The target is a recombinase from Bacteroidota, or possibly one domain of it. Its binding site is mostly helical and combines aromatic and methionine side chains with charged and polar ones.

Target sequence: MKKTTIITSVVNGRIKRNRHLVTKIFQAYEGKNLKLTFESEGKKRSNPQNAYYWGVIVPLIQEGIFNEWGEYMSKEQVHEMLKYNCNYKEIVNENTGEIIRSVRSTSDNSTITQEDYHEKCRRLAFNYFNVEIPLPNEELTLKFK

Starting design, a 63-residue minibinder: QSKEFLEKMAENEKEFEDSLDEVYEEAKEDGSISKEEVKKEKRAPFRRRVRRQLEIIEEEKKQ

Modelled complex:
Amino acid sequence: MKKTTIITSVVNGRIKRNRHLVTKIFQAYEGKNLKLTFESEGKKRSNPQNAYYWGVIVPLIQEGIFNEWGEYMSKEQVHEMLKYNCNYKEIVNENTGEIIRSVRSTSDNSTITQEDYHEKCRRLAFNYFNVEIPLPNEELTLKFK
Amino acid sequence: QSKEFLEKMAENEKEFEDSLDEVYEEAKEDGSISKEEVKKEKRAPFRRRVRRQLEIIEEEKKQ
Repeated sequence: MKKTTIITSVVNGRIKRNRHLVTKIFQAYEGKNLKLTFESEGKKRSNPQNAYYWGVIVPLIQEGIFNEWGEYMSKEQVHEMLKYNCNYKEIVNENTGEIIRSVRSTSDNSTITQEDYHEKCRRLAFNYFNVEIPLPNEELTLKFK
Repeated sequence: QSKEFLEKMAENEKEFEDSLDEVYEEAKEDGSISKEEVKKEKRAPFRRRVRRQLEIIEEEKKQ
């Protein structure tokens, strides 16, 4: 089932912008259990996670791809590859009952979700390029050439 | 994302999974295949998966 996202504002403890849309969503869920998630618009990934990803993970995998395949992939291409291979959740295909992967948004600001993505990136680097990517705290003591 | 894009991505995923299954079945039938050799045998299927993924993504951008 598709998530519905509405951008609104809170004034005096009440939603203000797009209230009629929120009401329509509540009406669509009449009699059902609803999971609500609240987050501030403009919430960002932590700066250390972003620096680790673009400064350590992406360059090391880029190097691994060059070493193993003889191909130069831009940082953006490496990011796209990682997104489709590592940034996923499992969902049930409603038509067949099969478990399939669905690519998460890379704008998900959850620290837990981002750490899961980074772990999958590290596993990919090791399994397919024989590259051991240091953990975030380890990268503080290492220099890469 | 188009229906065609999603279908091509799913087909590519199935082809990769089938290729991995073949690697594992060969390793089971031939008890002399090492863990390191299995890991090495996965590299070619993965390279094909990635190249096809990038191709499908590029095609979607042109539409």

The binder's second helix lies against target W69, M81, Y128 and their neighbours, while its first helix meets target Y84. All target residues named here are numbered 65 or higher, and lower numbers belong to the binder. Structures and binding outcomes alike are computed predictions, not measurements. Each mutant is made from, and compared with, the incumbent, the best design so far.

The first mutant combines K42→Q, R49→Q and I57→V in helix 2. K42 grazes target Y128, R49 hydrogen-bonds to N85 near the like-charged R101, and I57 rests on Y84. The complex is predicted to be about as tight as the incumbent's. The new residues keep the same partners and ease the charge repulsion, but Q1, K39 and R43 each lose a polar contact, perhaps offsetting any gain.

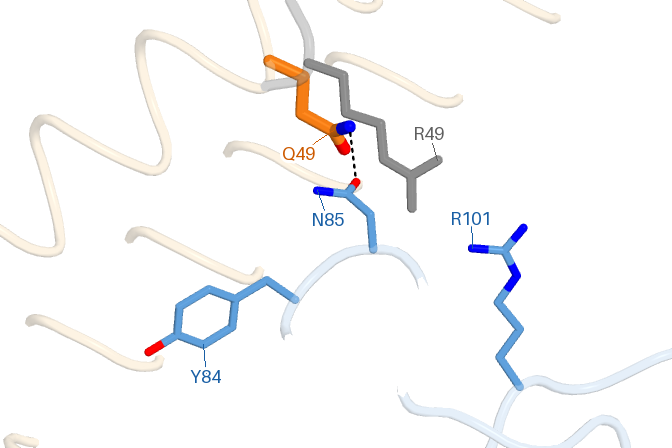
R49→Q beside target Y84, N85 and R101, with the old side chain gray, the new one orange and target residues blue. These views use one predicted model apiece and draw its polar contacts as dashes; only those that persist from model to model count as bonds in the text.

R51→K, Q53→M and I57→A alter a salt bridge to target E71, a hydrogen bond to N85 and packing against Y84, respectively. This mutant is predicted to engage the target less strongly than the incumbent. K51 keeps the bridge and M53 lies against M81 and Y84, but A57 loses contact. The new packing may not repay that loss and the missing hydrogen bonds from positions 53 and 47.

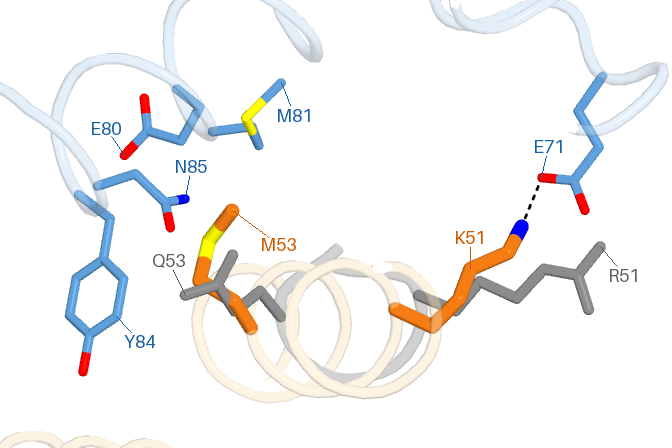
Q53→M and R51→K with target E71, E80, M81, Y84 and N85.

V50→M lengthens a helix 2 side chain nestled against target W69 and M81. Its computed effect is to reduce binding. M50 touches the same pair, while Q1 loses its hydrogen bond to Y84. The local contacts offer no clear explanation, though a flexible methionine may fit less neatly than valine.

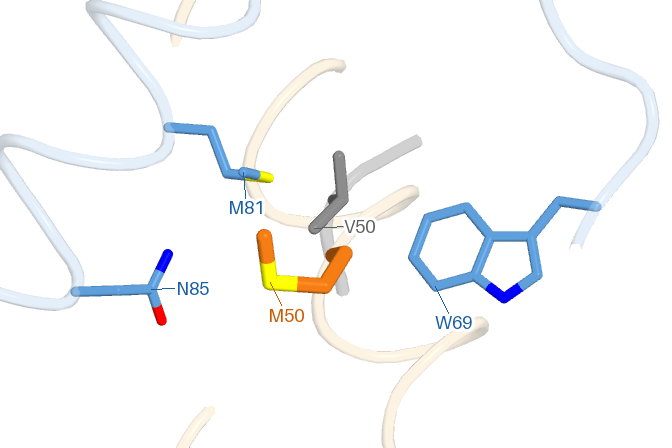
V50→M with target W69, M81 and N85.

F46→Y, R49→T and Q53→W come together in helix 2. F46 sits among target W69, L124, Y128 and F129, while R49 and Q53 both hydrogen-bond to N85. Once these replacements are made, the binder is expected to grip far more loosely, and no reliable bound structure emerges. A buried hydroxyl, a bulky tryptophan or disrupted bonding to N85 could each be responsible.

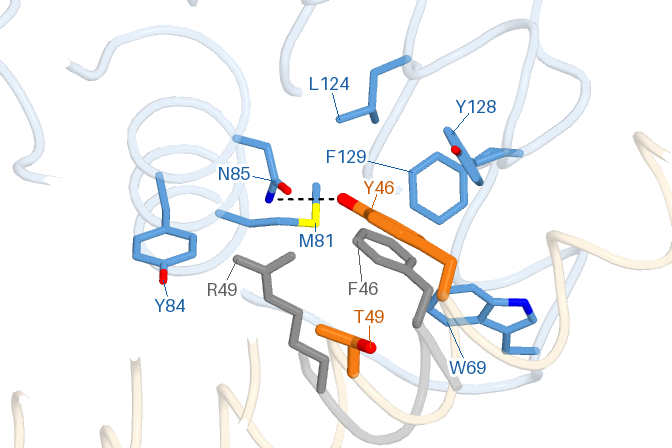
F46→Y and R49→T with target W69, M81, Y84, N85, L124, Y128 and F129.

R47→L replaces a helix 2 arginine that lies on target W69, hydrogen-bonds to its backbone and forms a salt bridge with E71. The prediction is a regression from the incumbent. Leucine retains only the packing, and V50 loses touch with W69, suggesting that a nonpolar contact alone is insufficient here.

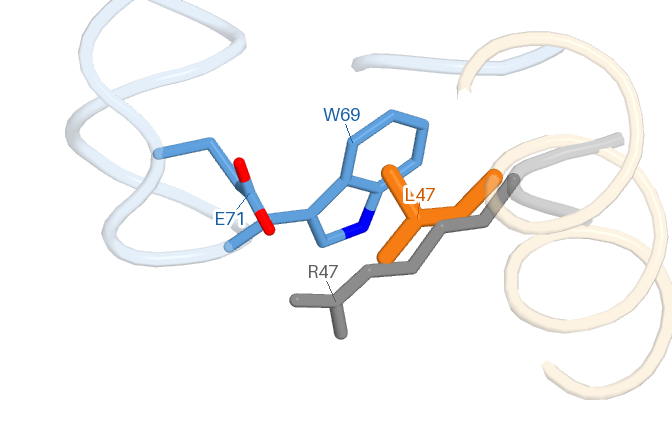
R47→L with target W69 and E71.

R43→I changes the helix 2 residue that forms a salt bridge with target E68. Predicted affinity is retained, and the incumbent stays. Isoleucine rests against E68 instead, so the charge pair seems dispensable when packing takes its place.

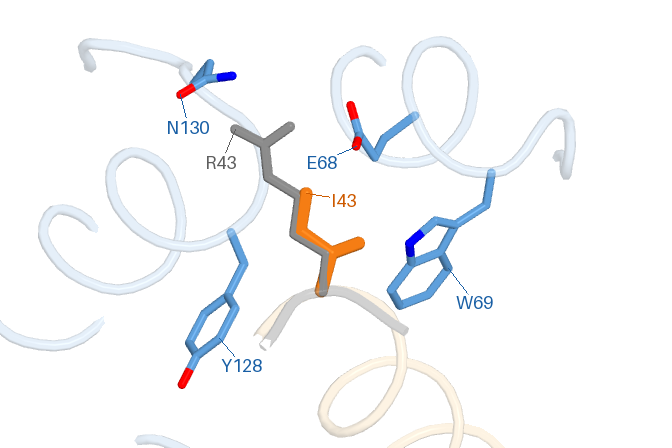
R43→I with target E68, W69, Y128 and N130.

E13→A shortens a helix 1 glutamate that only brushes target R101. The complex is predicted to be far weaker than the incumbent's, and the binder cannot be placed with confidence. So slight a contact does not explain the drop. Glutamate may help offset the neighbouring positive charges of binder R49 and target R101.

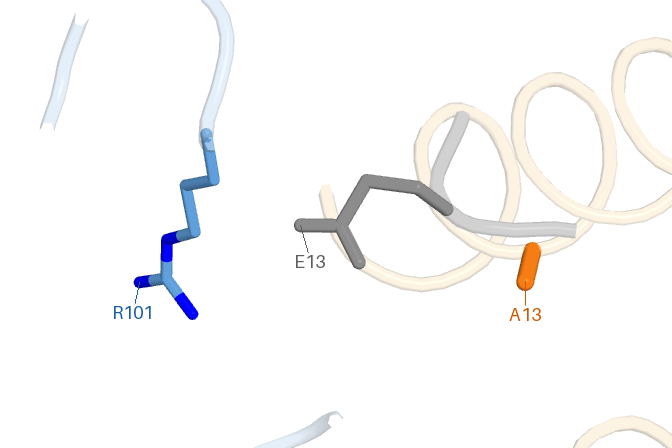
E13→A laid onto the incumbent's pose, with target R101.

E13→L, K39→Q and R47→E span both helices. E13 lies near target R101, and R47 holds W69 and E71. K39 leans on F126 and N127 and hydrogen-bonds to N130 and the F126 backbone. The mutant is modelled as engaging the target far less strongly, with no dependable pose. Placing a glutamate near E71 probably causes repulsion, although the change at position 13 might suffice alone.

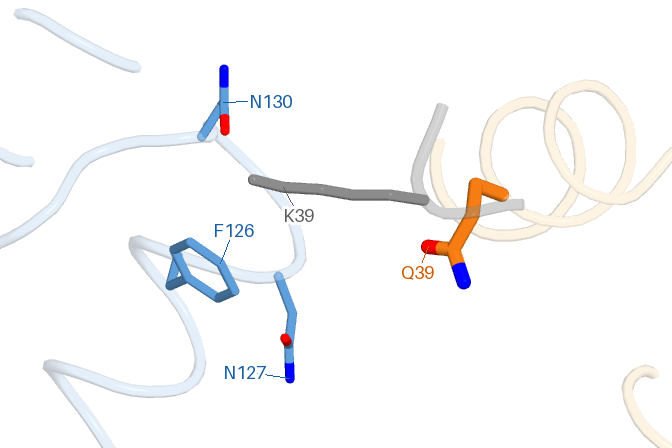
K39→Q with target F126, N127 and N130.

K42→G, R47→Q and R51→S remove positive charges from helix 2, where K42 skims target Y128 and both arginines pair with E71. What this does to predicted binding is reduce it. G42 still skims Y128 and Q47 still lies on W69, but Q47 lacks arginine's backbone hydrogen bond and S51 makes no lasting contact. Leaving E71 unpaired is a likely cost, and glycine may also loosen the helix.

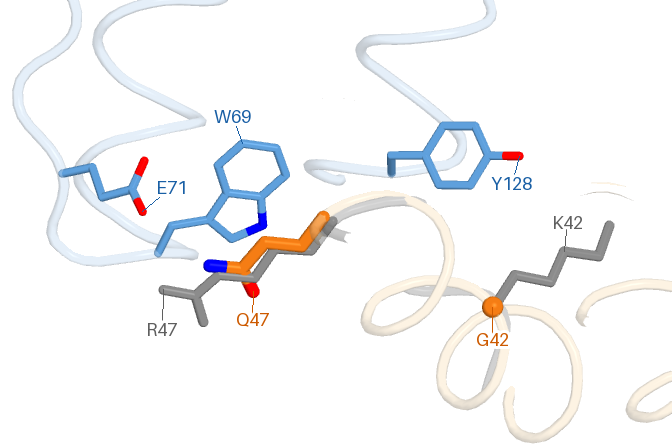
R47→Q and K42→G with target W69, E71 and Y128.

F16→L removes a helix 1 ring that lightly touches target Y128. With this replacement, the binder is expected to hold more loosely than the incumbent. Leucine makes no steady contact with the target, so the larger ring may fill space at the interface edge or brace the binder's helices.

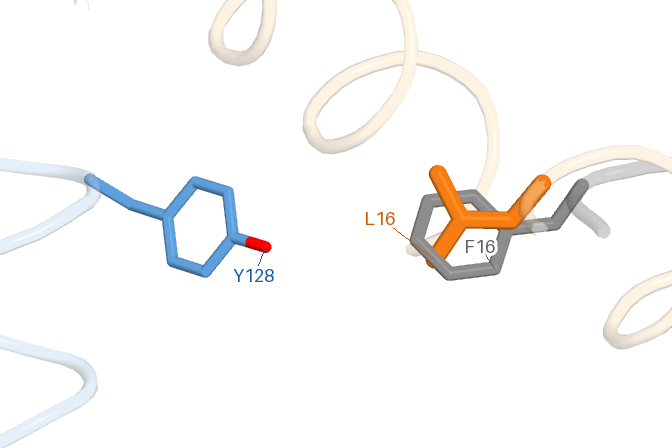
F16→L with target Y128.

F16→W, K42→L and R47→K change two residues at the fringe of target Y128 and the arginine serving W69 and E71. The prediction is essentially no change, so the incumbent stands. W16 now packs against Y128, L42 remains marginal, and K47 keeps only its W69 packing, while K39 loses its bond to F126. Better aromatic contact may balance the polar losses.

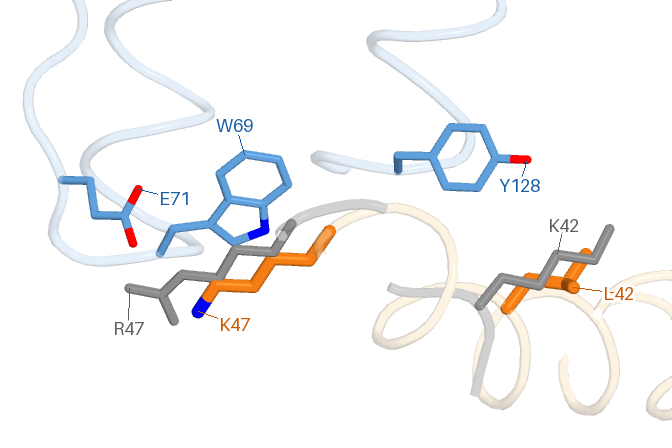
R47→K and K42→L with target W69, E71 and Y128.

R51→H replaces a helix 2 arginine that forms a salt bridge with target E71. Predicted affinity improves, and this mutant becomes the incumbent. Histidine hydrogen-bonds to E71, and may satisfy that carboxylate while giving up less side-chain freedom than a long arginine does.

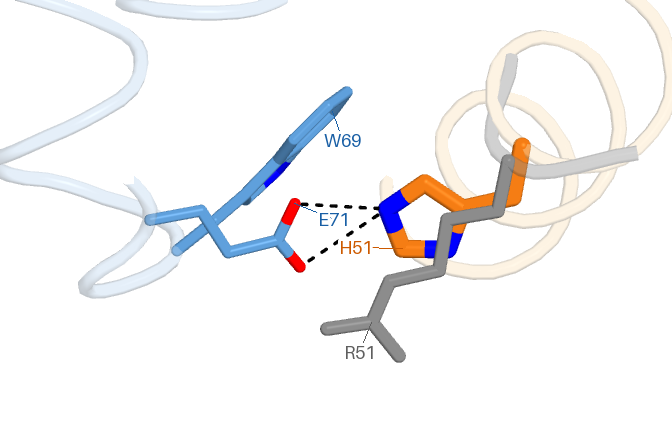
R51→H with target W69 and E71.

E13→Q, R47→M and Q53→V are made with H51 in place. In this incumbent, E13 forms a salt bridge with target R101, R47 holds W69 and E71, and Q53 bonds to N85. The computed complex is far weaker and has no trustworthy pose. Methionine and valine cannot reproduce the old polar contacts, a plausible cause, but the individual effects are not separated.

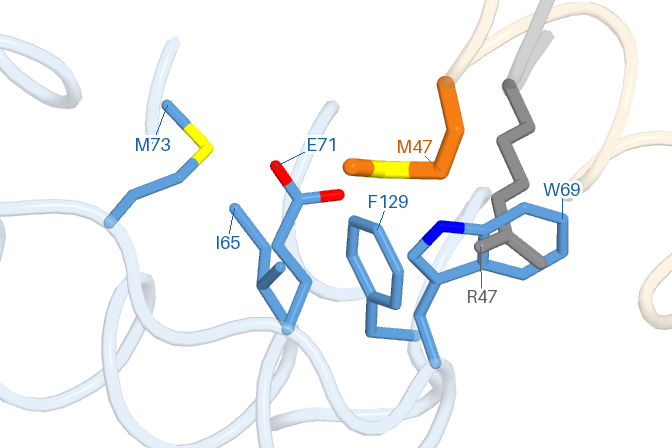
R47→M with target I65, W69, E71, M73 and F129.

E13→Q, R47→K and R49→L alter the bridge to target R101, the contacts with W69 and E71, and the arginine that bonds to N85 close to R101. This mutant is predicted to engage the target more strongly, and all three replacements carry forward. Q13 just reaches R101, K47 lies on W69 and pairs with E71, and L49 grazes N85. Removing the repulsion between R49 and R101 may make a negative charge at position 13 unnecessary, though no single replacement can take the credit.

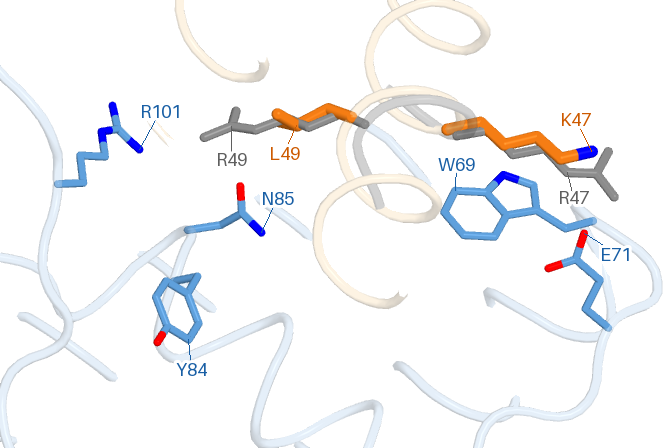
R47→K and R49→L with target W69, E71, Y84, N85 and R101.

E7→Y, F46→S and V50→I involve a helix 1 residue with no regular target contact, the ring seated in the target's aromatic cluster, and the valine against W69 and M81. The predicted effect is a large reduction in binding. Y7 finds no partner, S46 only brushes W69, and K39 loses its hold on F126 and N127, although I50 adds contact with Y128. The space vacated by F46 is the likeliest cause.

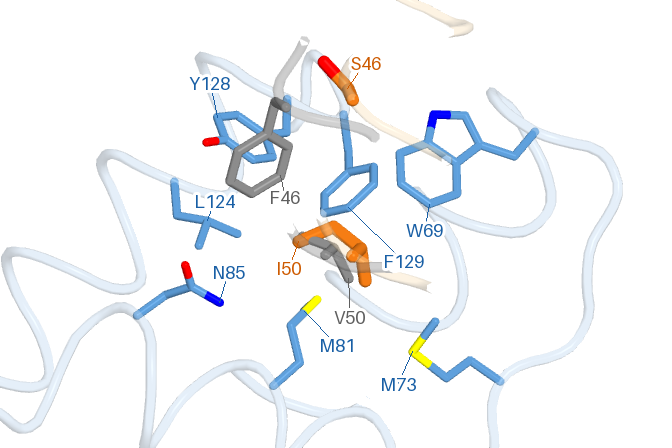
V50→I and F46→S with target W69, M73, M81, N85, L124, Y128 and F129.

K42→A trims the helix 2 lysine that skims target Y128. Once it is made, the binder is expected to grip about as tightly as the incumbent, which stays. Alanine keeps the faint contact while K39 loses its backbone bond to F126, suggesting that the lysine at position 42 contributes little.

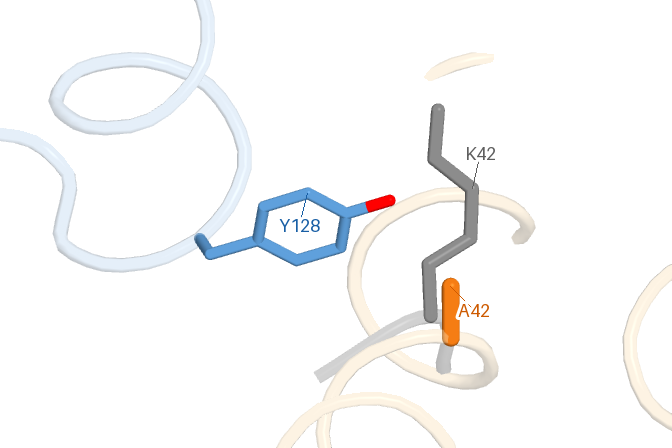
K42→A with target Y128.

The best design overall carries E13→Q, R47→K, R49→L and R51→H. It is predicted to bind far better than the starting design, with a confidently modelled interface.

Final sequence: QSKEFLEKMAENQKEFEDSLDEVYEEAKEDGSISKEEVKKEKRAPFKRLVHRQLEIIEEEKKQ

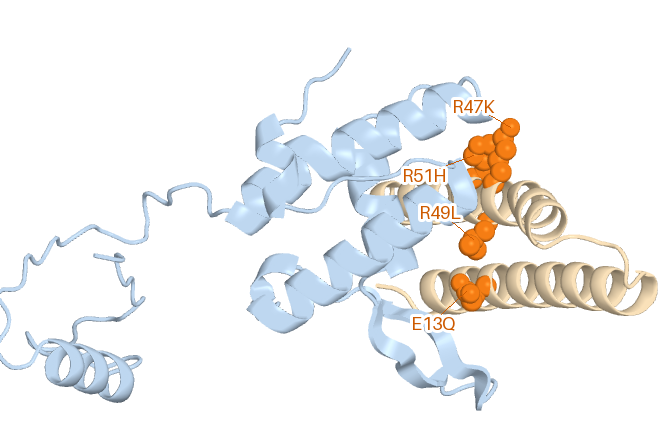
The whole final complex, with the target pale blue, the binder pale orange and side chains that differ from the start as orange spheres.

The predictions favor a nonpolar core on binder helix 2, with phenylalanine at 46 against target W69, L124, Y128 and F129, and compact valine at 50 against W69 and M81. Binder L54 covers M73, while F5, M9 and I57 surround Y84. An aromatic residue at 16 appears preferable to leucine.

Around that core, the predictions favor polar partners for target E71, namely arginine or lysine at 47 and histidine at 51. The best design also keeps Q53 bonded to N85 and K39 bonded to the F126 backbone, though neither is tested alone. Near target R101, glutamine at 13 and leucine at 49 do well together in the presence of K47. Positions 42 and 43 appear tolerant. The predictions disfavor alanine at 13, leucine at 47 and methionine at 50, as well as combinations that replace F46, put a nonpolar residue at 53 or leave E71 without a partner.